# Tuning a two-helix minibinder against an outer envelope pore protein

The starting design is a 68-residue minibinder that lays two helices across the strands of an outer envelope pore protein from Chloropicon. All structures and outcomes here are computed predictions rather than measurements, and real binding may differ.

Target: METRLEYDNKRRSLSLVAKERFVSDDSVVLTVQGRLNTKTGACEGKLALKKKFFPEATNKWYTRADLGASYQTKTDEIEYGVEAKKSFELTDDGLLKLDVNGGLHMSAARRRTWTGKVEVSQKIFNFTEDQDLKISVGYDVAGLKPYGQVRENNWTLDTDFRRNWSLKYDL

Starting design: QTLAERHRERKREKNKGKEEKKREITRKVIFILFAHLIYQKKYGLSESEPQYYAYKIVIYVIEKKKSL

Modelled complex:
């Protein structure tokens, strides 16, 4: 969704998030995002510009690659990066998928980071009338931690299988 | 094509107008949030004052989304 409420049990605060994407004909995407913490009243902004590459026919290993730059008011830094994702449909109906994601990022302050995660997800359409479910379990390789997600229609519950969880509702 | 697929496809077409109205609301909310962010940077608002405005913004979004 383009707007949502997010609650994080670690910070015990509710935030409003609004996100809009402007897509050009050349597969260039400008993303604008604002976040408002309702407990503190603090606002944060993010601008991101990305070029998407879709190597359709040449390599099943890469279904999507992105090159981009972003700016966050929270850090007051520009971050550059490349990201890639490969998806494998594990069942014939495509409802069970394995996703592998990776990325390299560099800020203007020469801080270099990488990201990586492996995730398995199962979609269930019409669990009841108009109730769609998605259950995901994954591992954040860069952060060395597992994660889980359950999405039901507009609701999303995230967990690290420990003490931290978040609840999100798409407006 | 199955009956379930036809029903989902018709539901998507019906929702196109609603999706555009939702995006308009989102753009207004983003404008409000960035205006508030600029104000905070310039004047250094206290946390108690921004909490009141945060509450009103959330109520606005909920009410506008419900009217769709």
């Amino acid at each position: 969704m383009e707007t949502r409420l997010e609650y994080d049990n670690k910070r015990r605060s509710l935030s409003l998030v609004a996100k809009e994407r402007f897509v050009s004909d050349d597969s260039v995407v400008l993303t604008v995002q604002g976040r408002l913490n309702t407990k503190t009243g603090a606002c944060e902004g993010k601008l991101a510009l990305k070029k998407k590459f879709f190597p359709e026919a040449t390599n099943k290993w890469y279904t999507r690659a992105d090159l981009g730059a972003s700016y966050q008011t929270k850090t007051d830094e520009i971050e550059y990066g490349v990201e890639a994702k490969k998806s494998f449909e594990l069942t014939d109906d495509g409802l069970l998928k394995l996703d592998v994601n990776g990325g390299l990022h560099m800020s203007a302050a020469r801080r270099r980071t990488w990201t990586g995660k492996v995730e398995v997800s199962q979609k269930i359409f019409n669990f009841t009338e108009d109730q769609d479910l998605k259950i995901s379990v994954g591992y954040d390789v860069a952060g060395l931690k597992p994660y889980g997600q359950v999405r039901e229609n507009n609701w999303t519950l995230d967990t690290d299988f420990r003490r931290n969880w978040s609840l999100k509702y798409d407006l | 094509q199955t009956l379930a697929e036809r029903h989902r496809e018709r539901k998507r077409e019906k929702n196109k107008g609603k999706e555009e109205k939702k995006r308009e609301i989102t753009r207004k909310v983003i404008f409000i949030l960035f205006a508030h962010l600029i104000y905070q940077k310039k004047y250094g608002l206290s946390e108690s004052e921004p909490q009141y405005y945060a509450y009103k913004i959330v109520i606005y979004v909920i009410e506008k989304k419900k009217s769709l």

On the binder's first helix, Val29, Ile30, Leu33, Phe34 and Leu37 form a hydrophobic stripe. At one end, Arg23 and Arg27 make salt bridges with target Glu20, and at the other, Gln40 hydrogen-bonds to the target backbone. The second helix adds packing against target Leu16, Leu36 and Leu171.

Each trial mutates the binder, starting from the best design so far, and is compared with that design. Only improvements carry forward.

## 1. Gln40Ile

Q: Is predicted binding worse or better with Gln40Ile?

A: Worse. Gln40 hydrogen-bonds to the backbone of target Gly41 and Cys43, which isoleucine's hydrocarbon side chain cannot do. That loss is the likely cause, though the variant cannot be placed reliably on the target.

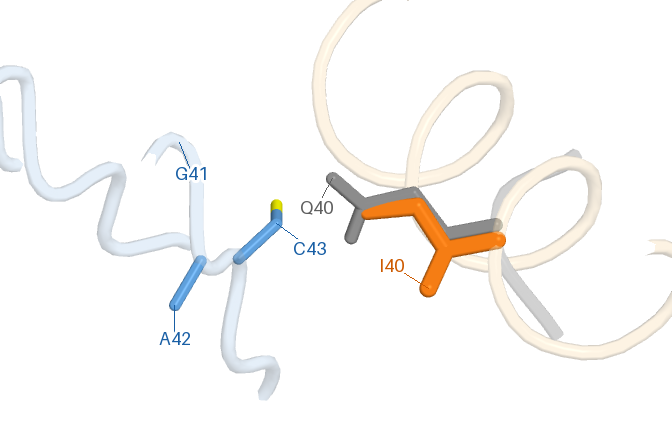
Gln40Ile near target Gly41, Ala42 and Cys43, with the old side chain gray, the new one orange and target residues blue. Dashes in these pictures mark polar contacts in a single prediction; some don't hold up in repeat predictions, and the text doesn't count them.

## 2. Lys11Arg and Val61Thr

Q: Could Lys11Arg with Val61Thr cost the binder some of its grip?

A: No, the predicted grip tightens greatly, and both mutations carry forward. On the first helix, Lys11 only grazes target Asp130, whereas arginine forms a salt bridge with it. On the second, Val61 rests against target Leu171, while threonine meets target Thr3 and Leu16. Either change could be responsible.

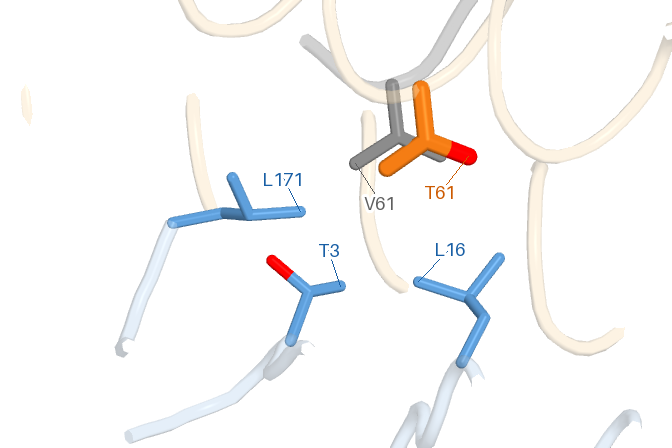
Val61Thr with target Thr3, Leu16 and Leu171.

## 3. Arg27Phe and Gln40Val

Q: What do Arg27Phe and Gln40Val do to affinity?

A: They reduce predicted affinity sharply, leaving no dependable pose. Phenylalanine cannot keep the salt bridge to target Glu20, and valine cannot replace glutamine's hydrogen bonds, so the stripe probably loses an anchor at each end.

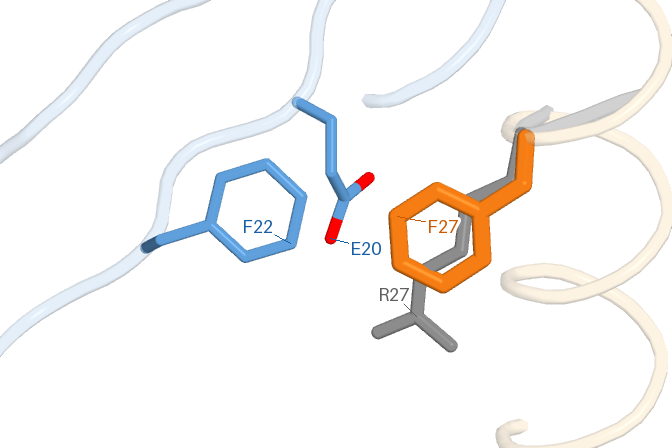
Arg27Phe beside target Glu20 and Phe22.

## 4. Arg27Met and Ala54His

Q: Is binding expected to be worse or better with Arg27Met and Ala54His?

A: Far worse. Met27 lies against target Glu20 and Phe22 but has no charge for a salt bridge. On the second helix, His54 keeps alanine's contact with target Leu36 and also reaches target Gly41.

Nearby, binder Pro50 leaves that glycine, binder Leu37 leaves target Glu44, and binder Gln40 loses its hydrogen bond to target Cys43. The bulkier histidine may crowd this region, although its effect is not isolated.

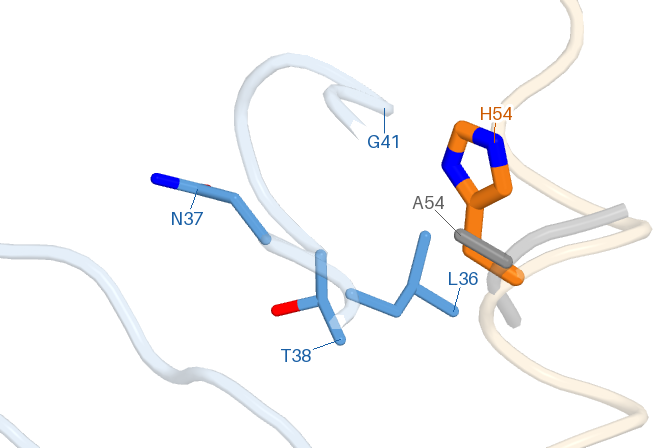
Ala54His among target Leu36, Asn37, Thr38 and Gly41.

## 5. Arg11Asn and Ile30Val

Q: Could Arg11Asn and Ile30Val loosen the binder's hold?

A: Yes, the modelled hold is much looser, and the pose is uncertain. Neutral asparagine cannot form a salt bridge with target Asp130, and valine offers less bulk where Ile30 covers target Ala18, Lys19 and Glu20. Both could contribute.

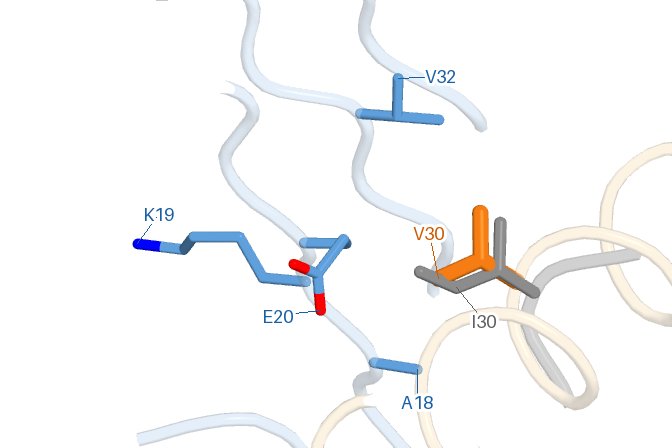
Ile30Val with target Ala18, Lys19, Glu20 and Val32.

## 6. Arg23Lys and Ile25Ala

Q: How does affinity respond to Arg23Lys and Ile25Ala?

A: It is predicted to fall steeply, and no reliable pose emerges. Arg23 bridges target Glu2 and Glu20, a job that may suit its broad guanidinium group better than lysine's single amine. Ile25 has no consistent target contact, but an indirect effect of trimming it remains possible.

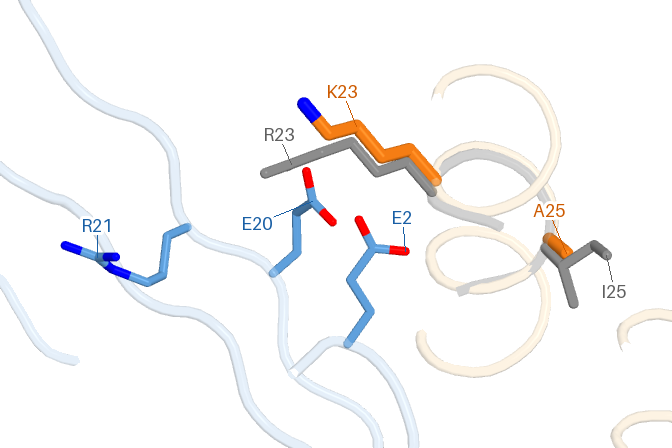
Arg23Lys and Ile25Ala, shown with target Glu2, Glu20 and Arg21.

## 7. Gln40Val

Q: Does Gln40Val alone make predicted binding worse or better?

A: Far worse, with no trustworthy placement. This mutation is therefore damaging even without its partner from trial 3. Valine, like isoleucine, is branched and nonpolar, which strengthens the inference that the backbone at target Gly41 and Cys43 needs a hydrogen-bonding partner.

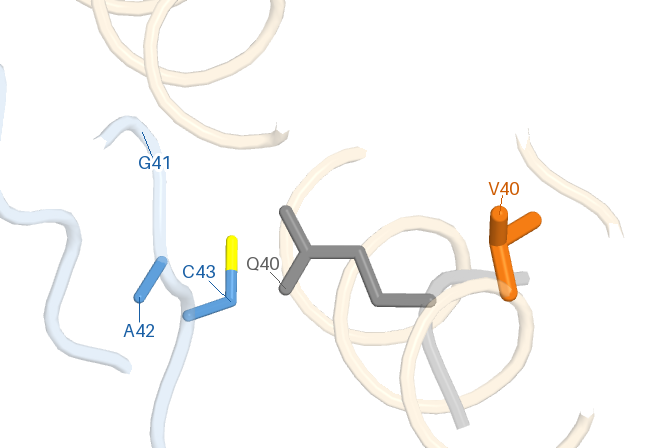
Gln40Val, laid onto the earlier design's pose, near target Gly41, Ala42 and Cys43.

## 8. Val29Tyr

Q: Might Val29Tyr cost the binder some grip?

A: Yes, the predicted grip loosens greatly. Val29 sits against target Ala18, a pairing of small hydrophobic side chains. Tyrosine's ring is probably too large for that space, though the variant's pose is too uncertain to confirm a clash.

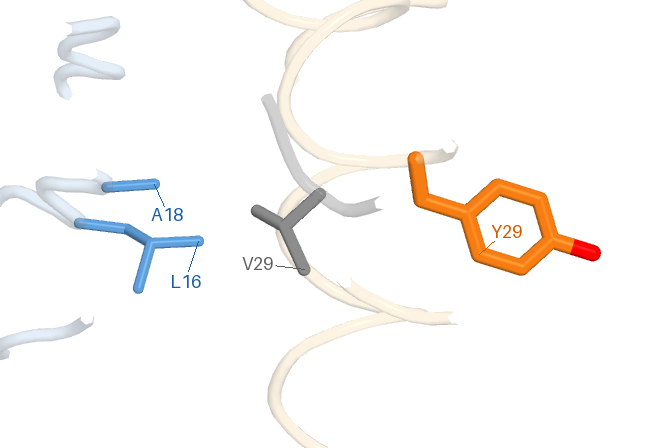
Val29Tyr, laid onto the earlier design's pose, beside target Leu16 and Ala18.

## 9. Ile30Val and Lys65Tyr

Q: What happens to affinity with Ile30Val and Lys65Tyr?

A: Computed affinity drops a long way. Val30 still touches target Ala18 and Lys19 but no longer reaches target Glu20. Near the end of the second helix, Tyr65 preserves lysine's hydrogen bond to target Thr3 and its packing against target Thr3 and Leu171.

Elsewhere, binder Leu33 gains target Cys43, while binder Thr61 loses target Thr3. Ile30Val is a suspect because trial 5 also includes it, but neither trial tests it alone.

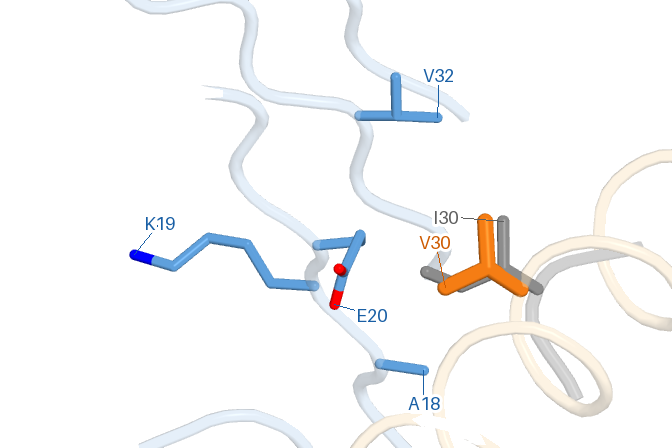
Ile30Val beside target Ala18, Lys19, Glu20 and Val32.

## 10. Val29Met and Phe34Asp

Q: Is modelled binding worse or better with Val29Met and Phe34Asp?

A: Much worse, and the binder finds no convincing position. Phe34 covers target Val32, Gln33 and Gly45, where a small, charged aspartate would probably be costly to bury. Methionine may also be too long for the space over target Ala18.

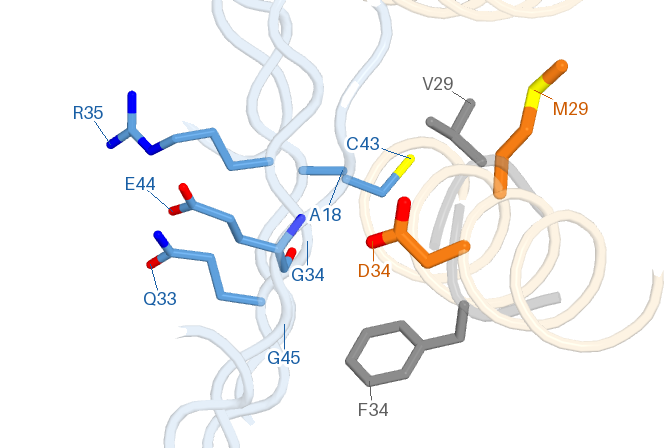
Phe34Asp and Val29Met, laid onto the earlier design's pose, with target residues including Ala18, Gln33 and Gly45.

## 11. Arg27Ile and Gln40Arg

Q: Could Arg27Ile and Gln40Arg weaken the binder's hold?

A: Yes, the expected hold weakens. Ile27 touches target Phe22 instead of pairing with target Glu20, and Arg40 finds no lasting partner. Binder His36 and Pro50 also lose contacts, and new ones from binder Arg23 and Leu33 apparently do not compensate. Arginine can donate hydrogen bonds, so position 40 seems to need glutamine's size as well as its polarity.

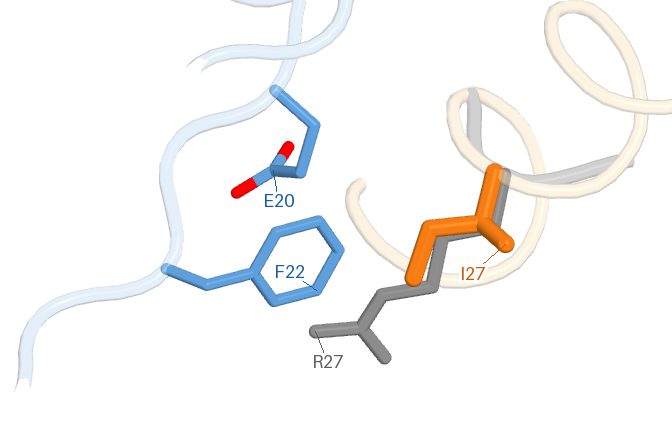
Arg27Ile with target Glu20 and Phe22.

## 12. Thr26Tyr and Ile57Val

Q: What do Thr26Tyr and Ile57Val do to affinity?

A: They lower predicted affinity greatly and leave the pose unresolved. Thr26, on the first helix, fits against target Glu2 and Thr3, where tyrosine may be too bulky. Shortening Ile57 could also thin the second helix's packing on target Leu36.

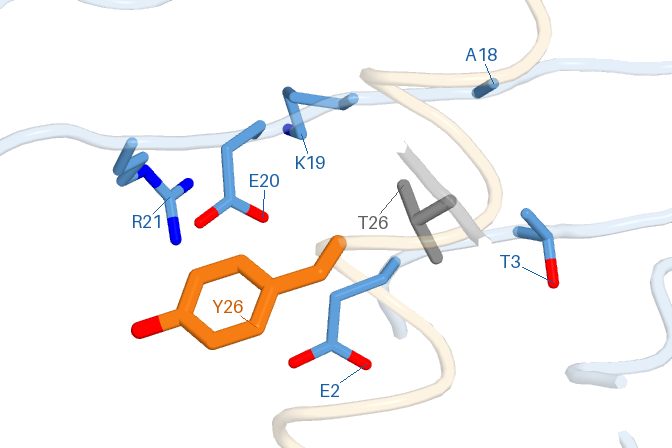
Thr26Tyr, laid onto the earlier design's pose, near target Glu2, Thr3 and Ala18 through Arg21.

## 13. Thr26Val and Leu37Tyr

Q: Does predicted binding get worse or better with Thr26Val and Leu37Tyr?

A: Far worse. Valine resembles threonine in shape but offers no hydroxyl to polar target Glu2 and Thr3. Tyrosine may overfill leucine's place against target Cys43, Glu44 and Thr73. Without a credible pose, both explanations are tentative.

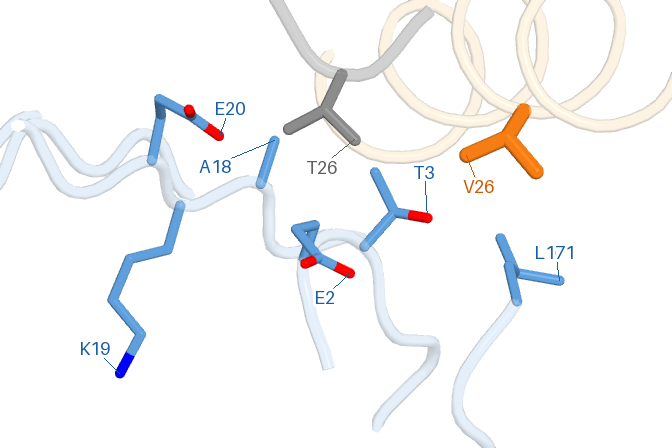
Thr26Val, laid onto the earlier design's pose, with target residues including Glu2, Thr3 and Glu20.

## 14. Lys65Phe

Q: Could Lys65Phe cost the binder some of its grip?

A: No, the predicted grip tightens, making this the best design so far. Phenylalanine gives up lysine's hydrogen bond but still lies against target Thr3 and Leu171. Binder Thr26 now hydrogen-bonds to target Thr3 in place of packing on it, and binder Thr61 loses contact with that residue.

A hydrophobic ring plausibly suits target Leu171. Tyrosine also has a ring, so trial 9 may reflect its hydroxyl or the accompanying Ile30Val.

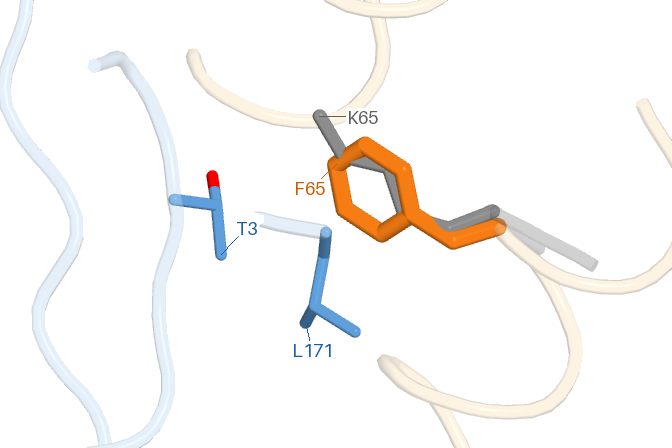
Lys65Phe beside target Thr3 and Leu171.

## 15. Arg11Lys

Q: What does Arg11Lys do to affinity?

A: It reduces predicted affinity sharply. In the best design so far, Arg11 no longer holds a steady target contact, and lysine merely brushes target Asp130. Binder Thr2 gains target Asp93, while binder Pro50 loses target Gly41. These small shifts do not explain so large a drop.

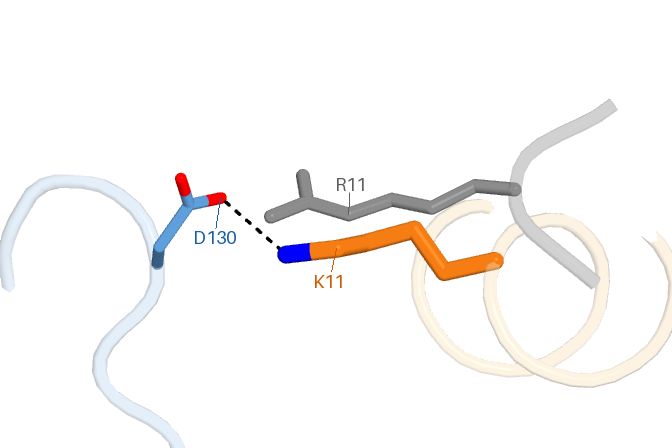
Arg11Lys near target Asp130, with the old binder laid onto the new pose.

## 16. Arg8Glu and Arg11Lys

Q: Is predicted binding worse or better with Arg8Glu and Arg11Lys together?

A: Better, and both are kept. Neither arginine has a steady target partner beforehand. Glu8 only skims target Lys123 and Phe125, but Lys11 now forms a salt bridge with target Asp132. Binder Thr2 and Leu3 settle against target Asp93, with Leu3 adding a backbone-to-backbone hydrogen bond.

Only Arg8Glu separates this variant from trial 15, so it earns the credit when Lys11 is present. An acid in this positively charged stretch of the first helix may ease repulsion and help it dock.

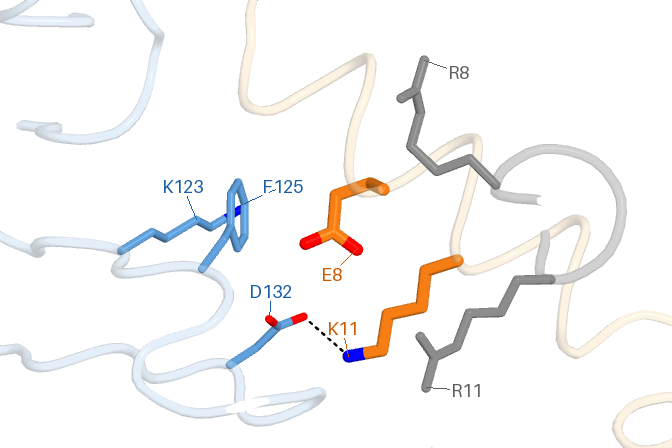
Arg8Glu and Arg11Lys near target Lys123, Phe125 and Asp132, with the old binder laid onto the new pose.

## What this target wants from a binder

The best design overall comes from trial 16. It differs from the start by Arg8Glu, Val61Thr and Lys65Phe, with position 11 back at lysine. Its predicted binding is far better than the start's, and its interface is modelled with confidence.

Final design: QTLAERHEERKREKNKGKEEKKREITRKVIFILFAHLIYQKKYGLSESEPQYYAYKIVIYTIEKFKSL

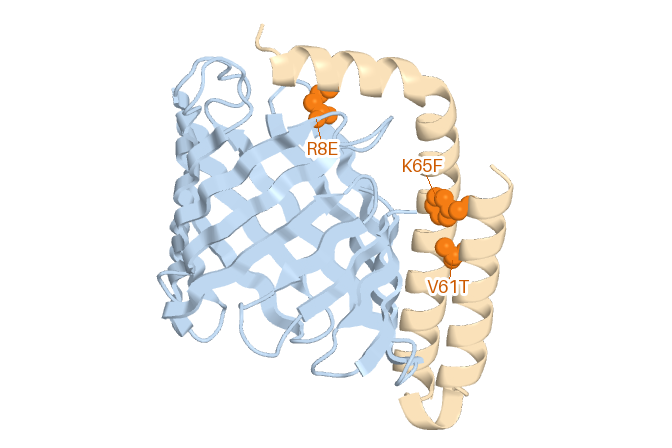
The final complex, with the target pale blue, the binder pale orange and side chains that differ from the start as orange spheres.

The predictions favor a closely fitted hydrophobic stripe of binder Val29, Ile30, Leu33, Phe34 and Leu37, held between polar anchors. At one end, Arg23 and Arg27 pair with target Glu2 and Glu20, and Thr26 hydrogen-bonds to target Thr3. At the other, Gln40 bonds to the backbone of target Gly41 and Cys43.

On the second helix, they favor small Ala54 and hydrophobic Ile57 against target Leu36, Thr61 against target Leu16, and Phe65 against target Leu171. Near the binder's amino terminus, Glu8 and Lys11 work as a pair, in a pose that reaches target Asp93 and Asp132.

The clearest things to avoid are a nonpolar residue at binder position 40, a large ring at 29, and lysine at 11 while 8 is still arginine. Paired mutations also argue, less directly, against replacing Arg23, Thr26 or Arg27, shortening Ile30, putting a charge at 34, or enlarging 37 or 54.